# Nanobody substitutions against a cyclic diguanosine monophosphate-binding protein

The nanobody covers a strand, a loop and the start of a helix on its target, a cyclic diguanosine monophosphate-binding protein from Gammaproteobacteria. This surface mixes exposed backbone with acidic and hydrophobic side chains.

Target sequence: MSEHRHFTRIEFDADTRISQGEDVWSVELIDISLNGVLFKQPENWLINPGKALFVNIHLSDQNIIKMECQLVHTTEEEVGCQCKHIDLDSITLLKRLVELNVGSEEMLERELSALIQ

Starting nanobody: EVQLVESGGGLVQPGGSLTLSCAASGSTFGINDMAWYRQAPGKKRELVAGIGSNGNALYMDSVKGRFTISRDNAKNSVYLQMNSLRAEDTAVYYCAAVKGMLRVLLEEYDYWGQGTLVTVSS

In silico complex, binder last:
């Protein structure tokens, strides 16, 4: 068992959209990690907590981090989601984002291994 | 619904090179990530390299710098260029594909090819 209390979290301001079915919310991203996202609870936040949330983080028009997440906790102000599915283009973007903030390839590799494996 | 067919395997000496190819046919709309796995005798199948629809690639550590994955979306094909081959690269190599996203913790691909044997023999 890996002793891993937290994935590296990056405070990050990007156009972030959450969807569930036909419902879409624009949210204020608080931070992102290789394991998930934290965002401020938007208005009219009416979701089915047992169904997946799809997170799209627009780094640019051409670079979107896409995650299929599961709700793991909610406070009055914040929503935390754990990434359950991610595609390879998104992992690559997230890996690069974390690498720029972590500064250690060894730490990045451990975090990616835990995320992929 | 999706059929994956690998080719390009064979016998090669250490230090040699091979190119594996995999073509997808059938209901290919929506194919996203593609990957190469390998399974050596007596071992579990392991990810070698994966590639997203935009061409971003990931590699297992032991093949970084020696193997290159690429894809041709117009041909629904993925390739593995294997250079500087070693005896431990001997395995059956499988092509895999998924529609949508991979399961982060389990990396489950939906479609698999039949495999192509690569033997690296000194």
């Amino acid at each position: 068992m890996s002793e891993h209390r937290h994935f590296t979290r990056i405070e990050f301001d990007a156009d972030t959209r959450i969807s569930q079915g036909e419902d879409v919310w624009s949210v204020e991203l608080i931070d992102i990690s290789l394991n998930g996202v934290l965002f401020k609870q938007p208005e009219n936040w009416l979701i089915n907590p047992g169904k997946a949330l799809f997170v799209n983080i627009h780094l640019s028009d051409q670079n979107i981090i896409k995650m299929e997440c599961q709700l793991v906790h909610t406070t009055e102000e914040e929503v935390g989601c754990q990434c359950k599915h991610i595609d390879l283009d998104s992992i690559t973007l997230l890996k690069r984002l974390v690498e720029l903030n972590v500064g250690s390839e060894e730490m990045l590799e451990r975090e990616l291994s835990a995320l992929i494996q | 619904e999706v059929q994956l067919v690998e080719s390009g395997g064979g016998l090669v000496q250490p230090g040699g090179s091979l190119t594996l190819s995999c073509a997808a046919s059938g209901s290919t709309f929506g194919i996203n990530d593609m990957a190469w796995y390998r399974q050596a005798p007596g071992k579990k199948r392991e990810l070698v390299a994966g590639i997203g629809s935009n061409g971003n690639a990931l590699y297992m550590d032991s093949v970084k710098g020696r193997f290159t994955i690429s894809r041709d979306n117009a041909k629904n094909s993925v390739y593995l260029q294997m250079n500087s081959l070693r005896a431990e690269d001997t395995a059956v190599y499988y092509c895999a594909a998924v529609k949508g996203m991979l399961r982060v913790l389990l990396e489950e691909y939906d479609y698999w090819g039949q495999g192509t044997l690569v033997t690296v023999s000194s």

All structures here are modeled, so every effect on binding is a prediction rather than a measurement. Numbering is sequential along each chain, with no antibody scheme. Substitutions are always in the nanobody, and each variant is compared with the current lead, initially the starting design.

## Threonine in place of Gly52, phenylalanine in place of Leu105

Predicted binding is far weaker. Gly52 in CDR2 grazes target Leu88 and Asp89, while Leu105 in CDR3 has no stable contact. The variant has no reliable pose, possibly through crowding at 52, though neither substitution is isolated.

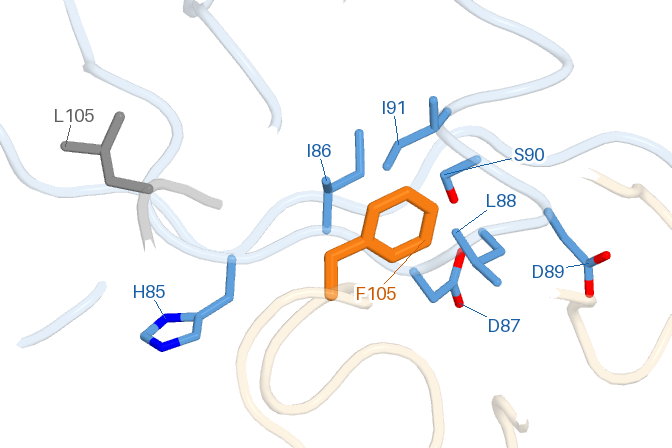
Phe105 overlaid on the earlier pose near target His85 to Ile91, with the old side chain gray, the new orange and the target blue. Here and below, any dashes link polar atoms that lie close in one sampled model; the text goes by what most predictions agree on, which may be fewer bonds.

## Arginine in place of Met101

Predicted binding is essentially unchanged. Met101 in CDR3 rests against target Lys66, His85 and Ile86; arginine keeps only His85, adding a hydrogen bond to it. The pose shifts, and binder Arg103 reaches target Lys84 while binder Val104 loses its hold on Cys83 and Lys84. These gains and losses may cancel.

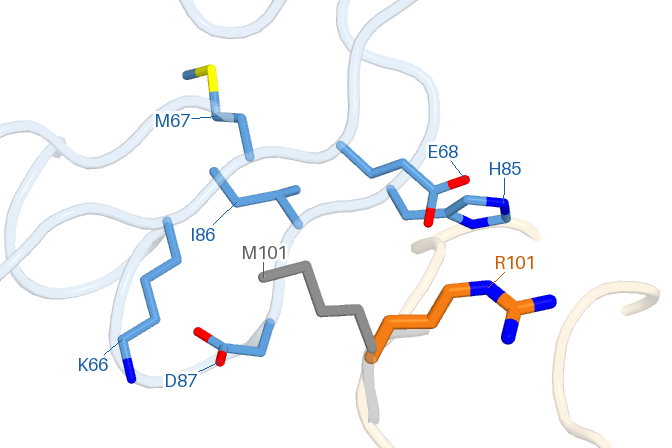
Arginine in place of Met101, near target Lys66, His85 and Ile86.

## Aspartate in place of Glu107, tryptophan in place of Tyr109

This CDR3 pair is computed to be favorable and becomes the current lead. Neither acid at 107 holds the target, and both rings at 109 only skim target Leu88. Binder Leu106 gains target Ile116, while binder Val104 loses packing against His85 and Ile86. The contacts do not clearly explain the gain.

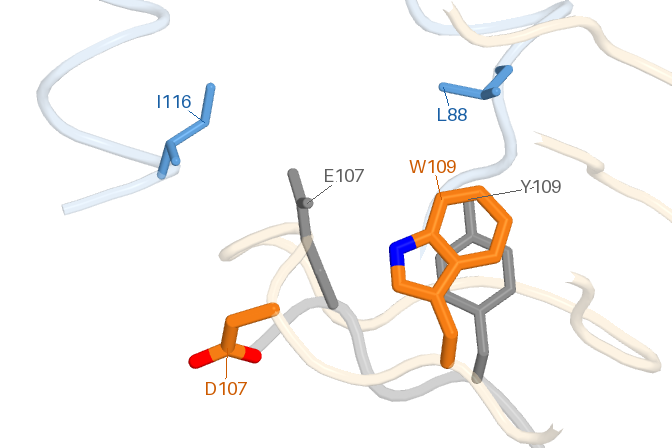
The Asp107 and Trp109 substitutions, with target Leu88 and Ile116.

## Lysine in place of Asn56

This variant is expected to be a far weaker binder. Asn56 in CDR2 hydrogen-bonds to target Asp89 through backbone and side chain, and lies against Asp89 and Thr92. With lysine, no dependable complex emerges. Its charge complements aspartate, but its length probably does not suit the site.

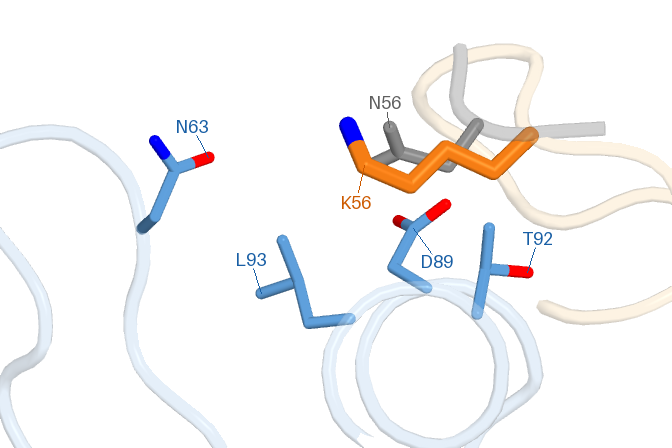
Lysine in place of Asn56, near target Asp89 and Thr92.

## Phenylalanine in place of Asp33

The substitution is computed to be highly unfavorable. Asp33 in CDR1 nestles against target Asp87 and Leu88 and hydrogen-bonds to the Leu88 backbone. A bulky phenyl ring cannot make that bond, which may be why the variant's placement is uncertain.

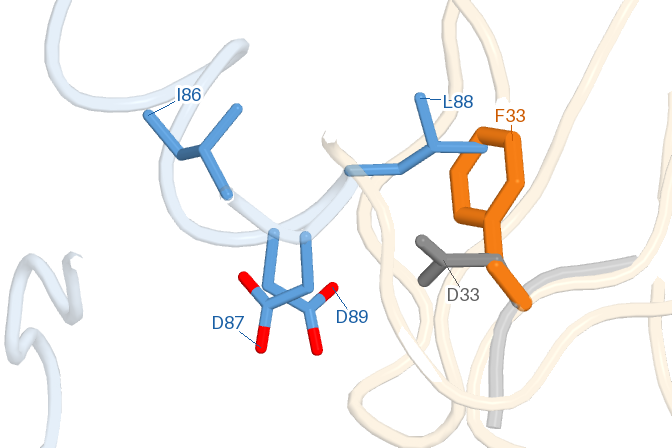
Phe33 overlaid on the earlier pose, beside target Asp87 and Leu88.

## Leucine in place of Gly52, aspartate in place of Gly55

By the score, this pair is far inferior. Both CDR2 glycines lie at the fringe of target Asp89, and no convincing pose survives their replacement. Leucine may crowd the loop, or the new aspartate may repel Asp89.

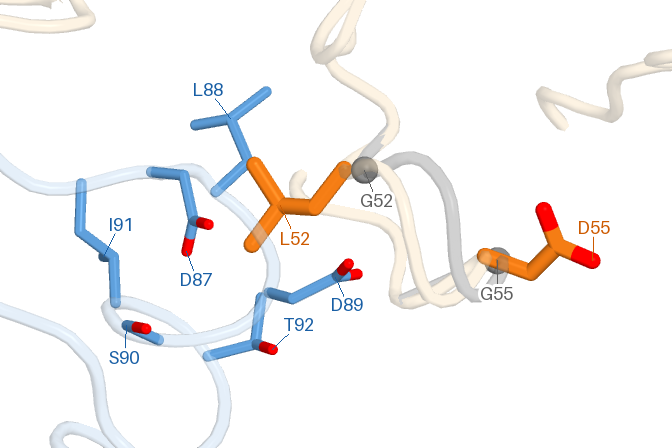
Leu52 and Asp55 overlaid on the earlier pose, near target Asp87 to Thr92.

## Arginine in place of Leu105

Predicted binding stays about level, and leucine remains. Either side chain only brushes target Ala114 to Gln117, which may explain why a charge is tolerated. Binder Leu106 picks up target Leu88 without evident benefit.

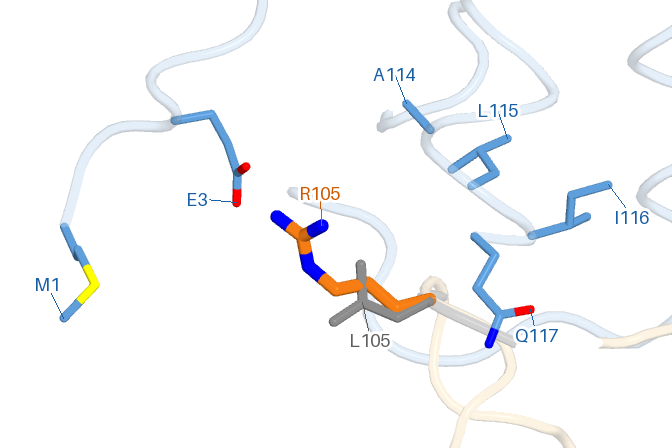
Arginine in place of Leu105, near target Ala114 to Gln117.

## Threonine in place of Arg103, proline in place of Leu105

Predicted binding is stronger, and both substitutions carry forward. Threonine keeps arginine's contact with target His85 and adds a hydrogen bond to it, while binder Leu58 gains target Thr92. Proline only grazes target Leu115 but may stiffen CDR3. Either change could be responsible.

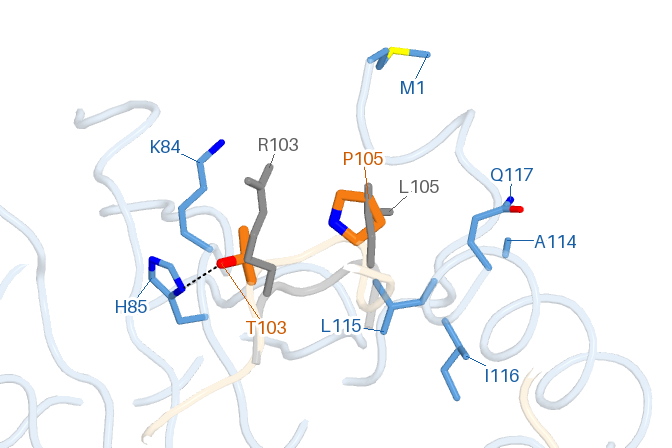
The Thr103 and Pro105 substitutions, with target His85 and Leu115.

## Lysine in place of Asn54

The change is computed to be roughly neutral and is not kept. This CDR2 position loses its side-chain hydrogen bond to target Asp89 but retains the backbone bond and packing. A new bond to the backbone of target Gln62 may compensate.

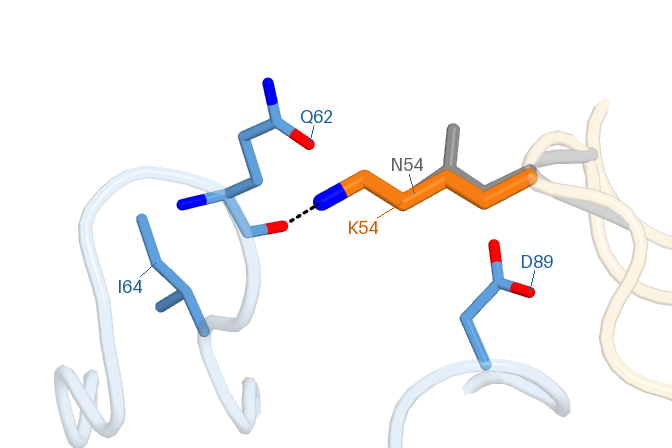
Lysine in place of Asn54, with target Gln62, Ile64 and Asp89.

## Phenylalanine in place of Asp107

Expected to be a stronger binder, this variant becomes the current lead. Aspartate hardly reaches target Ile116 and Gln117, whereas phenylalanine settles against Leu88, Ile91 and Ile116. Covering that hydrophobic patch probably drives the gain. Binder Val104, Pro105 and Leu106 also gain packing against target Ile86, Leu115 and Gln117, respectively, although binder Leu58 leaves Thr92.

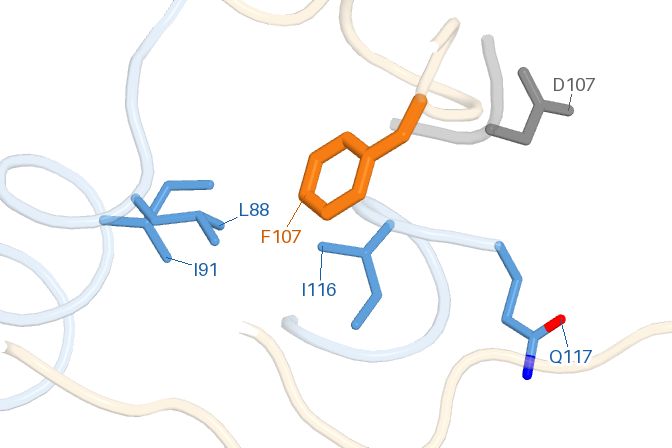
Phenylalanine in place of Asp107, with target Leu88, Ile91 and Ile116.

## Arginine in place of Met101, with Phe107 present

Here predicted binding is weaker. Arginine keeps methionine's contacts with target His85 and Ile86 but gives up Lys66 and Met67, and binder Leu106 loses its backbone bond to target Leu115. Unlike in the earlier, neutral variant, arginine forms no hydrogen bond to His85 that might offset its losses.

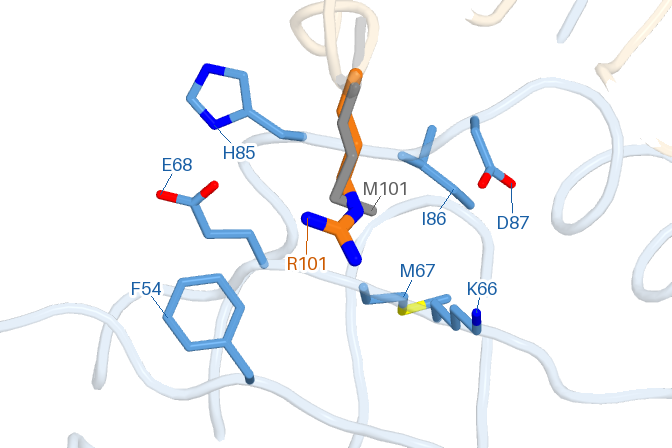
Arginine in place of Met101, with target Lys66, Met67, His85 and Ile86.

## Aspartate in place of Gly50

This variant is far inferior by the score. Gly50 in CDR2 scarcely meets target Leu88, while aspartate presses against it. Binder Phe107 loses Leu88, and the backbone bond from binder Leu106 to target Leu115 disappears. A charged group on this hydrophobic patch plausibly unsettles CDR3.

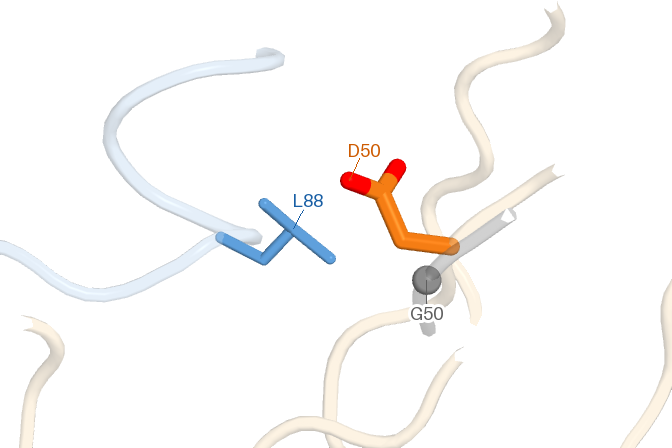
Aspartate in place of Gly50, beside target Leu88.

## Threonine in place of Gly50, leucine in place of Asn54

Together these are computed to be unfavorable. Threonine adds contact with target Leu88, but leucine cannot reproduce asparagine's side-chain hydrogen bond to target Asp89. Binder Leu102 and Asn56 also lose packing against Leu88 and Asp89, respectively. Crowding, the missing bond or both could be at fault.

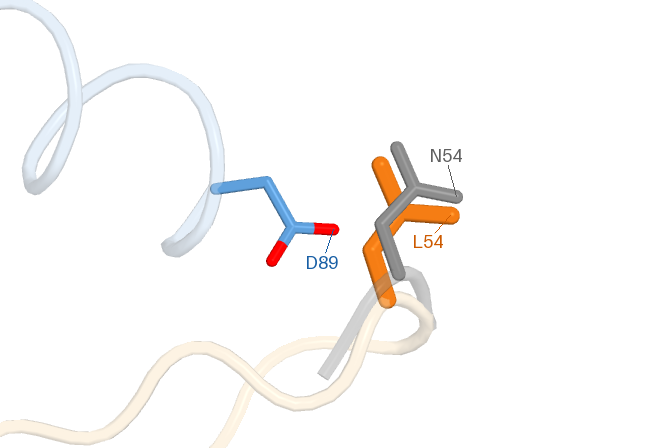
Leucine in place of Asn54, beside target Asp89.

## Serine in place of Asn56

Predicted binding hardly moves, so asparagine stays. Serine preserves the hydrogen bonds to target Asp89 and the packing against Asp89 and Thr92, though binder Pro105 slips off target Leu115. Given the lysine result, position 56 appears to suit a short polar side chain.

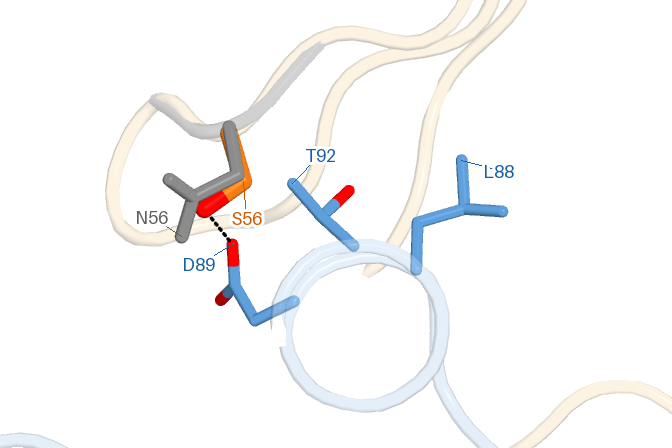
Serine in place of Asn56, with target Leu88, Asp89 and Thr92.

## Tryptophan in place of Gly50

A far weaker binder is expected. Unlike glycine, tryptophan covers target Leu88, Ile91 and Ile116, but binder Phe107 already uses that patch. Meanwhile, target Asp89 loses its bond to the binder's Ser53 backbone and its packing with Asn56. Every variant that enlarges position 50 fares worse, suggesting that space is tight.

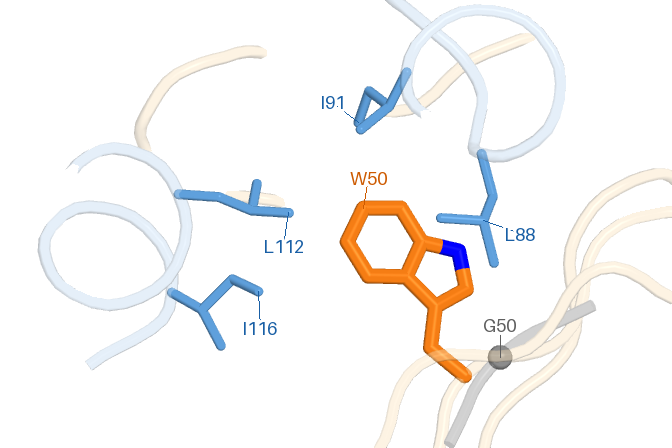
Tryptophan in place of Gly50, with target Leu88, Ile91, Leu112 and Ile116.

## Glutamine in place of Ala57, methionine in place of Trp109

Predicted binding is much weaker. Position 57 in CDR2 remains marginal to target Thr92, and methionine loses tryptophan's light touch on target Leu88. Binder Met60 gains target Ile116, but binder Leu106 loses its backbone bond to Leu115. Tryptophan may support the shape of CDR3, though the contacts only partly explain so large a drop.

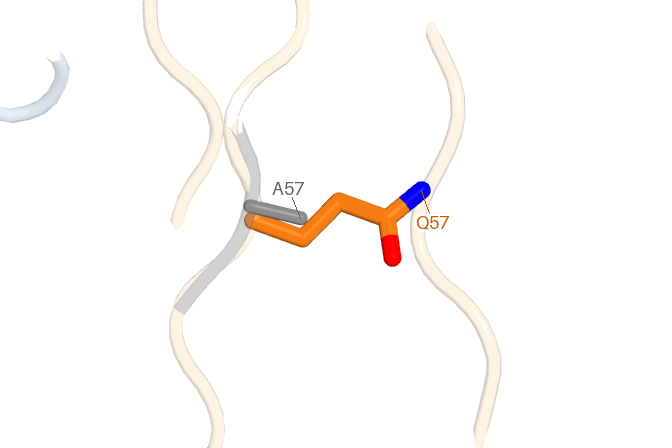
The Gln57 and Met109 variant at position 57, with no target residue near enough to draw.

## Methionine in place of Asp33, histidine in place of Ser53

This pair is computed to be strongly unfavorable. In the current lead, Asp33 bonds to the backbone of target Leu88, and the Ser53 backbone bonds to target Asp89. The variant cannot be placed reliably. Losing the Asp33 bond would fit the phenylalanine result, but histidine's bulk may also matter.

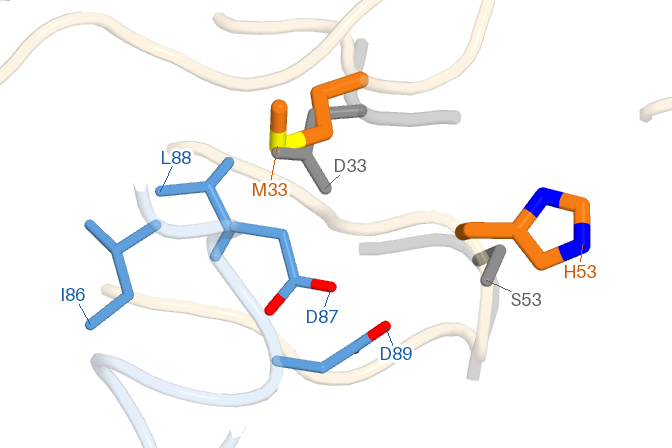
The Met33 and His53 substitutions, near target Ile86 to Asp89.

## Asparagine in place of Leu106

Superior by the score, this variant becomes the current lead. Both residues make a backbone bond with target Leu115 and lean on Gln117, and the framework's Met60 now meets target Ile116. An amide may suit the polar glutamine better than leucine does, although the unchanged local contacts leave the cause open.

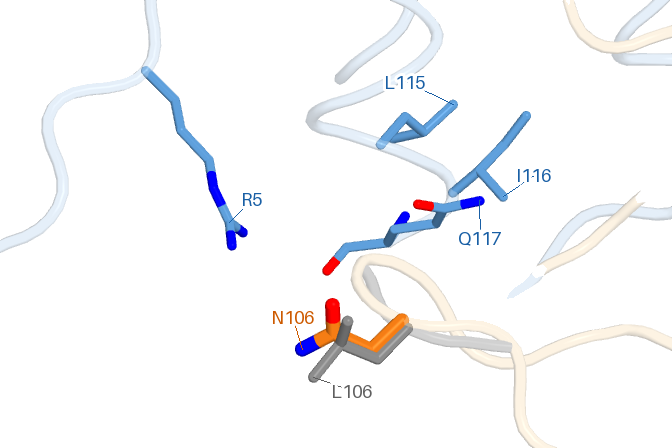
Asparagine in place of Leu106, with target Arg5 and Leu115 to Gln117.

## Valine in place of Met34

The variant is comparable by the score and is not carried forward. Either CDR1 residue has only glancing contact with target Leu88, and an added contact between binder Met101 and target Met67 brings no clear benefit.

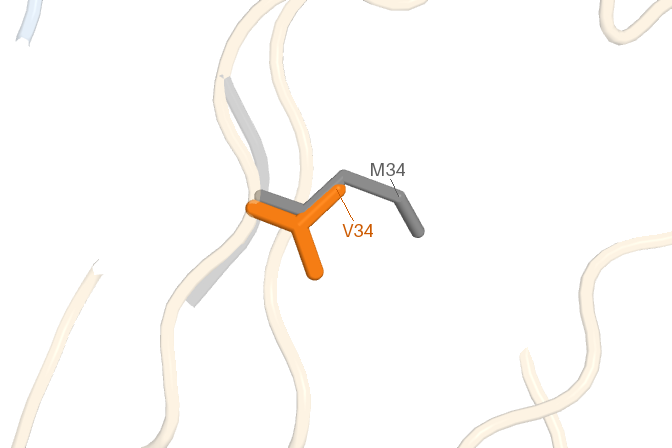
Valine in place of Met34, with no target residue near enough to draw.

## The final design and what the target favors

The best design overall: EVQLVESGGGLVQPGGSLTLSCAASGSTFGINDMAWYRQAPGKKRELVAGIGSNGNALYMDSVKGRFTISRDNAKNSVYLQMNSLRAEDTAVYYCAAVKGMLTVPNFEWDYWGQGTLVTVSS

It differs from the start by Thr103, Pro105, Asn106, Phe107 and Trp109, all in CDR3. Its predicted binding is far stronger, and the interface is modeled with confidence.

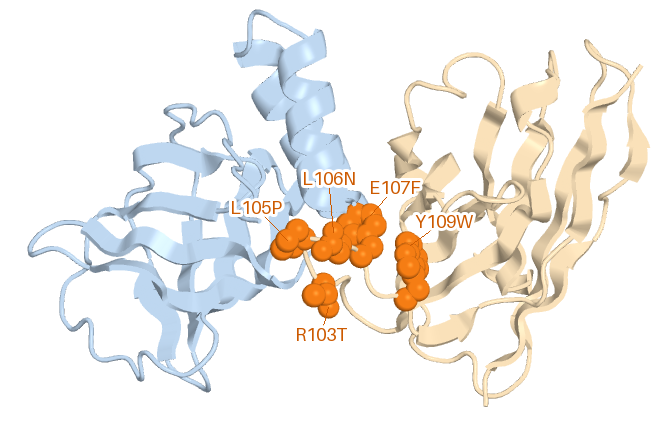
The final complex, with the target pale blue, the nanobody pale orange and the substituted side chains as orange spheres.

Around target Asp87 to Asp89, the predictions favor compact polar residues on the binder: aspartate at 33 for the Leu88 backbone, and asparagine or serine at 56 for Asp89. The backbones of 53 and 54 also bond to Asp89, and 54 tolerates lysine.

Along target Lys84 to Ile86, they favor backbone pairing by binder Leu102 and Val104, with hydrophobic Met101 alongside. Binder Thr103, which bonds to target His85, is supported only jointly with Pro105. The target's Leu88, Ile91 and Ile116 patch suits phenylalanine at 107, next to a polar Asn106 whose backbone pairs with target Leu115.

The predictions argue against enlarging binder Gly50, putting lysine at 56 or making 33 hydrophobic. On less direct evidence from paired substitutions, they also favor keeping Gly52, Gly55 and an aromatic residue at 109. Avoid adding hydrophobic contact at the expense of the hydrogen bonds to Asp89 and the target's backbone.